Engineer: The target is human Neuralized-like protein 4 (NEURL4): TLEFLENHGKNILLSNGNRTATRVASYNQGIVVINQPLVPQLLVQVRIDFLNRQWTSSLVLGVITCAPERLNFPASACALKRAAWLLRGRGVFHNGLKICEKFGPNLDTCPEGTILGLRLDSSGGLHLHVNGVDQGVAVPDVPQPCHALVDLYGQCEQVTIVNP

The starting minibinder is: SPEEIVEEVKKLIEEAIELAMKGDLTKAVELLQKALDLVNKLGDTELQKAVDDALKAIDNGDPWLAELILDEALELAEEKSE

Analyst: All structures and binding effects discussed here are predicted by computation, not measured in a laboratory.

Engineer: If we make E18W/L65Y/E72Y in the binder, do we lose affinity?

Analyst: It is predicted to fare just as poorly as the start, which remains the running best. The substitutions add aromatic rings to helices 1 and 4, but neither design settles convincingly on the target, so there are no contacts to compare.

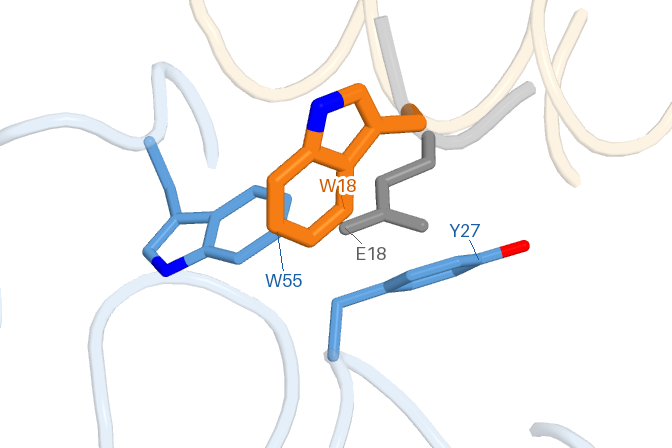
E18W is shown near target Y27 and W55, with the old side chain gray, the new one orange and target residues blue. Dashes in these pictures mark polar contacts in a single prediction; a bond that most other predictions lack is treated as absent in the text.

Engineer: Quick sanity check on W64Q/L68V: gain, loss, or wash?

Analyst: A large predicted gain, making this the running best. The binder now takes a defined position, with helix 4 resting Q64 against target Y153 and V68 against target C78 and A79. The smaller side chains may help the helix seat, though neither can be credited alone.

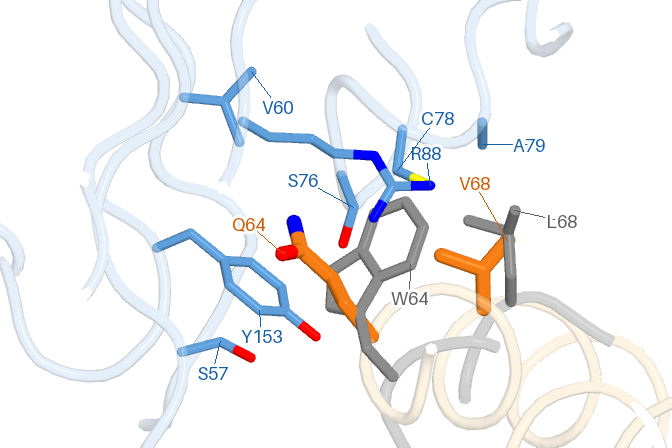
W64Q/L68V is shown with target residues including C78, A79 and Y153.

Engineer: I'm deciding whether to order M21T/Q64F/E67V/D71G. Does it bind better or worse than the running best?

Analyst: Far worse in the prediction, so it is dropped. In helix 1, M21 lies against target W55 and Y153 and hydrogen-bonds through its backbone to target T56. In helix 4, Q64 touches target Y153, E67 hydrogen-bonds to target Y27 and Y153, and D71 to target N28. The variant has no reliable placement. Valine and glycine cannot supply those side-chain bonds, and glycine may loosen the helix, but any of the four could be responsible.

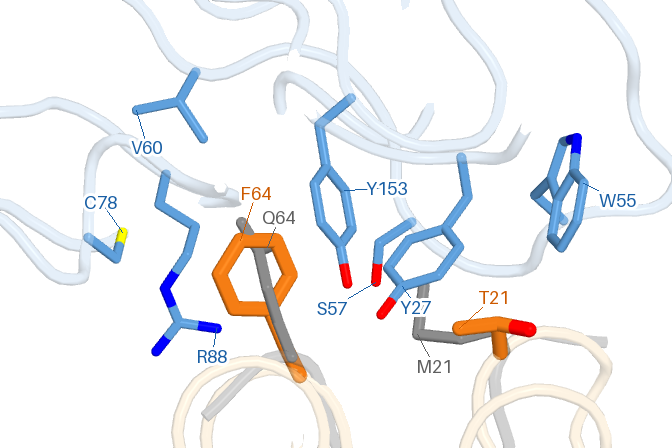
M21T/Q64F is shown with target residues including Y27, W55 and Y153.

Engineer: Comment on whether M21W/D62W/E67Y/D71W favours or disfavours binding.

Analyst: It strongly disfavours predicted binding, and the running best stands. Besides replacing M21, E67 and D71, it removes the charge that lets binder loop residue D62 form a salt bridge with target R88. No dependable binding mode remains, suggesting that bulky rings are poor replacements for this largely acidic set.

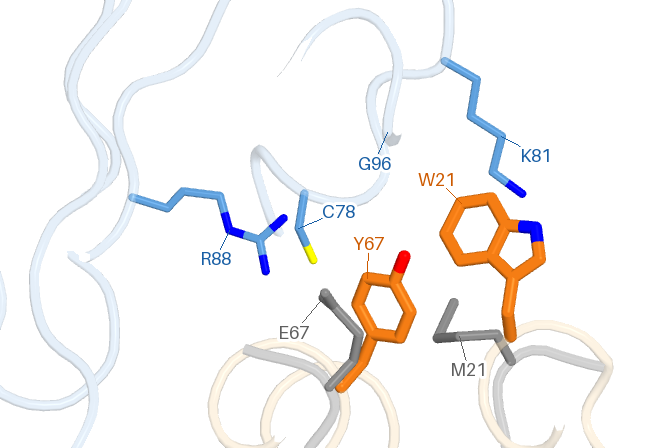
M21W/E67Y is shown near target C78, K81, R88 and G96, with the old binder laid onto the new pose.

Engineer: Is V9L/L25K/Q64W/V68L expected to keep, gain or lose binding?

Analyst: It is expected to gain a great deal, and becomes the running best. The binder shifts. Where Q64 meets only target Y153, W64 also reaches V60, C78, L86, R88 and F93, a largely hydrophobic pocket. L68 keeps target C78 and trades A79 for F93 and G96. Binder E18 now lies against target Y27 in place of E67, while binder A20 and M21 add contacts with target T56.

However, W64 and L68 are also in the poor starting design. The only differences from it are L9 in helix 1 and K25 in helix 2, neither in sustained contact with the target. One or both may help indirectly, through the binder's fold.

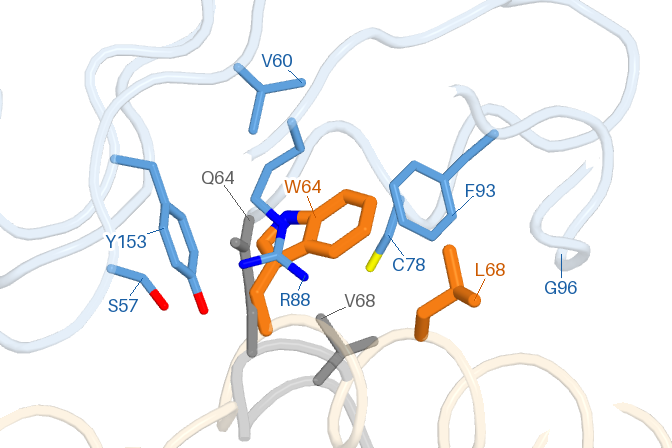
Q64W/V68L is shown with target residues including V60, C78, F93 and Y153.

Engineer: If we make N60K/L65M, do we lose affinity?

Analyst: No, predicted affinity is kept, and the running best is unchanged. In helix 4, L65 only grazes target R88 and F93, whereas M65 rests on F93. Binder A20 loses its backbone hydrogen bond to target T56, perhaps offsetting that. Position 60, in helix 3, makes no lasting contact either way.

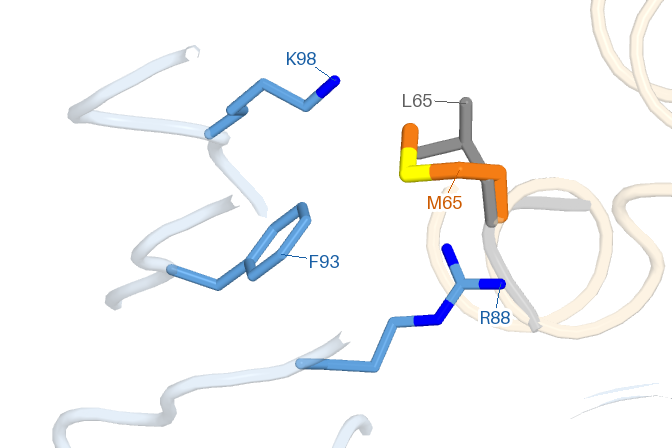
L65M is shown with target R88, F93 and K98.

Engineer: Quick check on V6I/E18Y/L47F/L65Y: gain, loss, or wash?

Analyst: A slight predicted gain, so all four carry forward. Y18 keeps the contact E18 has with target Y27 and adds W55, while Y65 lies against target F93 and K98. Tyrosine plausibly suits these aromatic neighbours. Positions 6 and 47, in helices 1 and 3, stay off the interface, but could contribute indirectly.

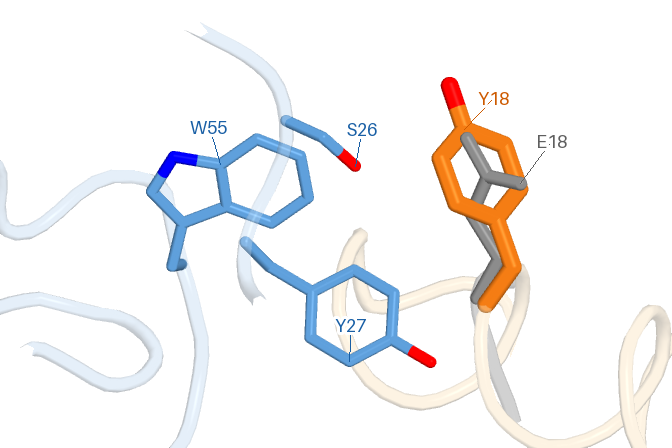
E18Y is shown with target S26, Y27 and W55.

Engineer: Would L9I/Y18W/N60T bind better or worse than the running best?

Analyst: Neither; it is predicted to be about the same and is not adopted. Despite its larger ring, W18 keeps target Y27 but loses W55, and binder M21 loses a backbone hydrogen bond to target T56. Positions 9 and 60 remain outside the interface.

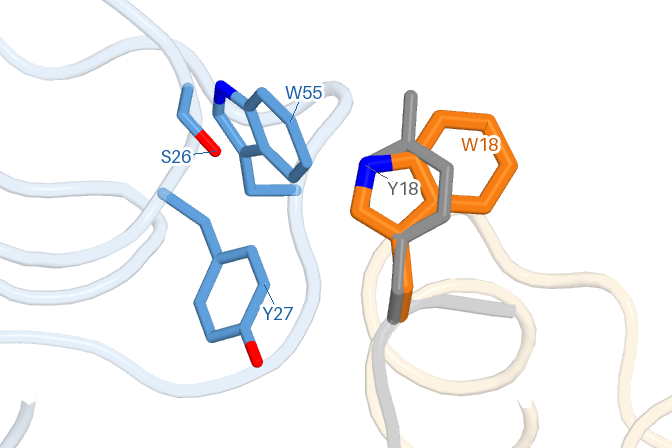
Y18W is shown with target S26, Y27 and W55.

Engineer: Does I6V/L9V/Y18E favour or disfavour binding?

Analyst: Neither, as modelled, so the running best stays. All three revert to starting residues, with positions 6 and 9 still off the target. E18 holds target Y27 without W55, and binder M21 again loses a bond to target T56. This hints that the earlier slight gain owes more to L47F or L65Y than to E18Y.

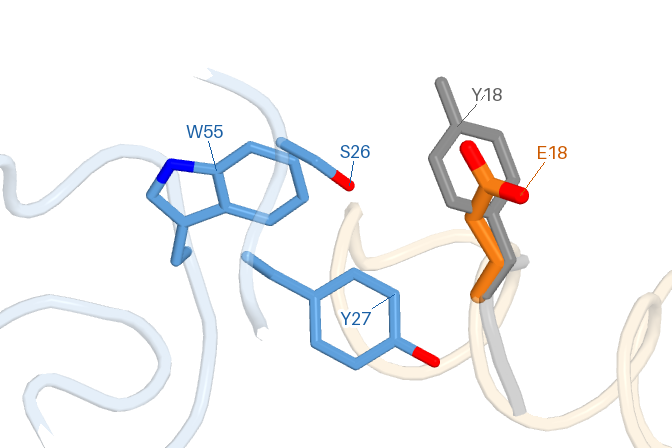
Y18E is shown with target S26, Y27 and W55.

Engineer: Should I expect K22L to keep, gain or lose binding?

Analyst: It is expected to keep it, without displacing the running best. In helix 1, K22 already leans on target W55, and leucine adds Q54. Elsewhere, binder M21 and Y65 lose target S57 and K98, respectively. The lysine's charge seems dispensable, perhaps because its hydrocarbon stem does the packing.

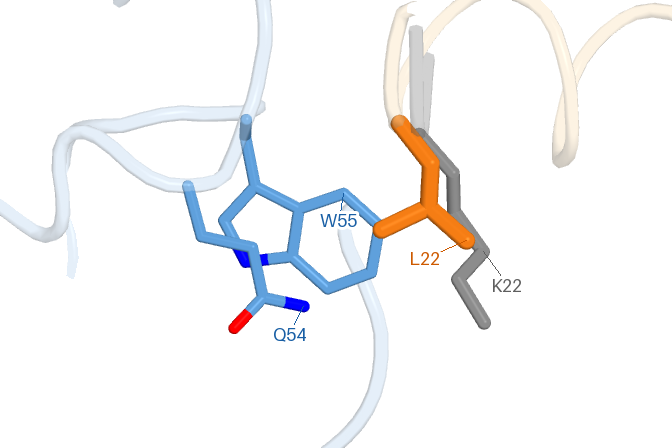
K22L is shown with target Q54 and W55.

Engineer: If we make L9I/Y18M/N60K, do we lose affinity?

Analyst: No, computed affinity holds, and so does the running best. Like tyrosine, M18 touches target Y27 and W55, so a ring appears unnecessary. I9 and K60 add no stable contact, and binder Y65 loses target K98.

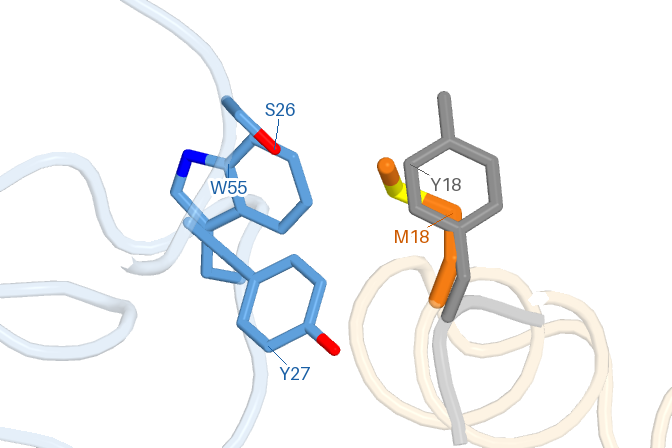
Y18M is shown with target S26, Y27 and W55.

Engineer: And L9I/Y18W/N60H: gain, loss, or wash?

Analyst: A predicted wash, so it is set aside. W18 again keeps only target Y27, and I9 and H60 stay off the interface. Binder M21 loses target S57 and a backbone bond to T56. The contacts don't explain why these losses cost so little.

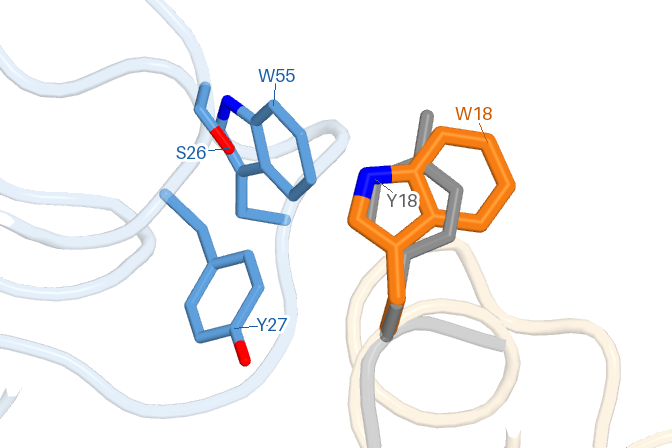
Y18W is shown beside target S26, Y27 and W55.

Engineer: I'm considering ordering E72W/L76F. Does it bind better or worse than the running best?

Analyst: Slightly better by prediction, and it becomes the running best. In helix 4, E72 forms a salt bridge with target K81. W72 instead lies against target K81, G96 and L97 and hydrogen-bonds to the G96 backbone, while binder M21 loses target S57. The broader contact may outweigh the lost charge pair, although F76, in the same helix but off the target, could also contribute.

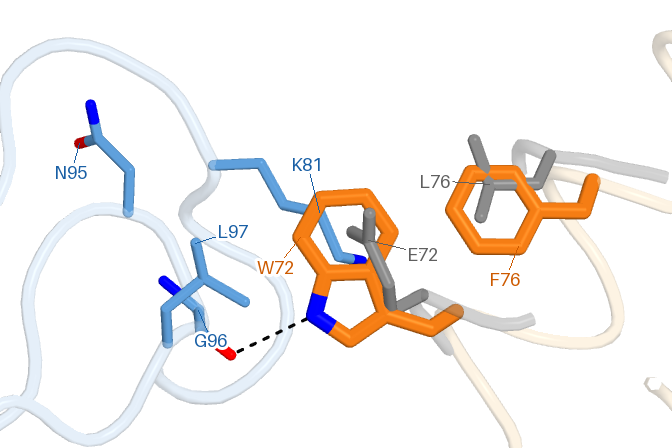
E72W/L76F is shown with target K81, N95, G96 and L97.

Engineer: Comment on whether W64Y/E75Q favours or disfavours binding.

Analyst: It does neither in the prediction, and is not carried forward. Y64 keeps tryptophan's pocket contacts and adds a hydrogen bond to the backbone of target C78. Further along helix 4, E75 forms a salt bridge with target K81, which neutral Q75 merely brushes. Binder Y65 and W72 also lose target K98 and L97, respectively, so gains and losses may cancel.

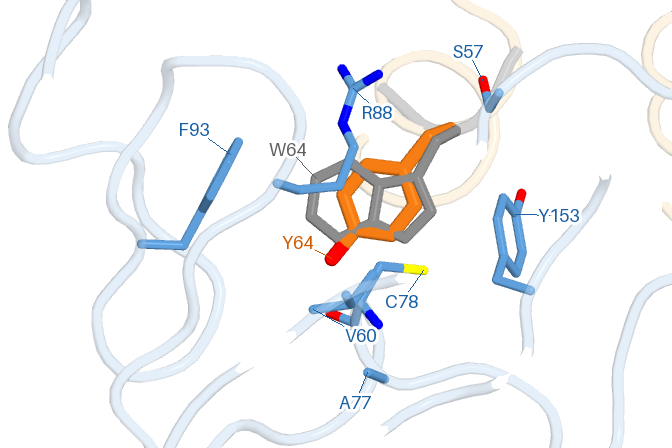
W64Y is shown with target residues including V60, C78, F93 and Y153.

Engineer: Which design is best overall?

Analyst: The one carrying V6I/V9L/E18Y/L25K/L47F/L65Y/E72W/L76F, which has a confidently modelled interface and is predicted to bind far better than the start: SPEEIIEELKKLIEEAIYLAMKGDKTKAVELLQKALDLVNKLGDTEFQKAVDDALKAIDNGDPWYAELILDWALEFAEEKSE

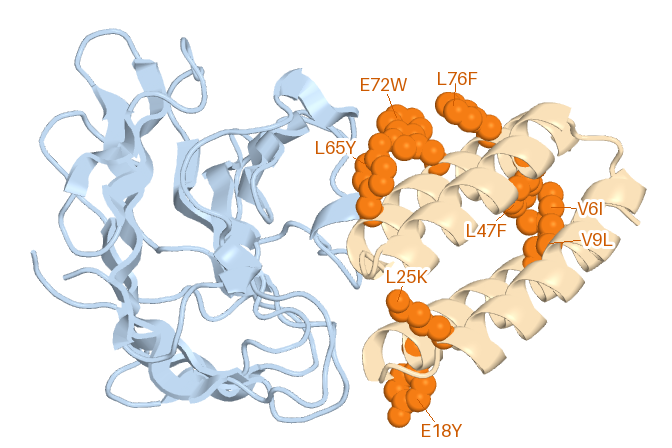
The final complex shows the target in pale blue and the binder in pale orange, with side chains that differ from the start as orange spheres.

Engineer: What does this target want from a binder?

Analyst: The predictions favour a hydrophobic face on helix 4: tryptophan or tyrosine at 64 among target V60, C78, R88, F93 and Y153, with binder L68 alongside. Binder Y65 and W72 extend that face, each as part of a slight gain. Acidic residues border it, with D62 pairing with target R88, E67 hydrogen-bonding to target S76 and Y153, and D71 and E75 pairing with target K81.

On helix 1, the favoured design nestles M21 among target Y27, W55 and Y153, its backbone bonded to target T56. Binder positions 18 and 22 tolerate both charged and hydrophobic side chains.

Avoid replacing M21 and several acidic residues together, whether with small or bulky side chains. Also avoid judging by contacts alone, since substitutions away from the interface can transform the prediction.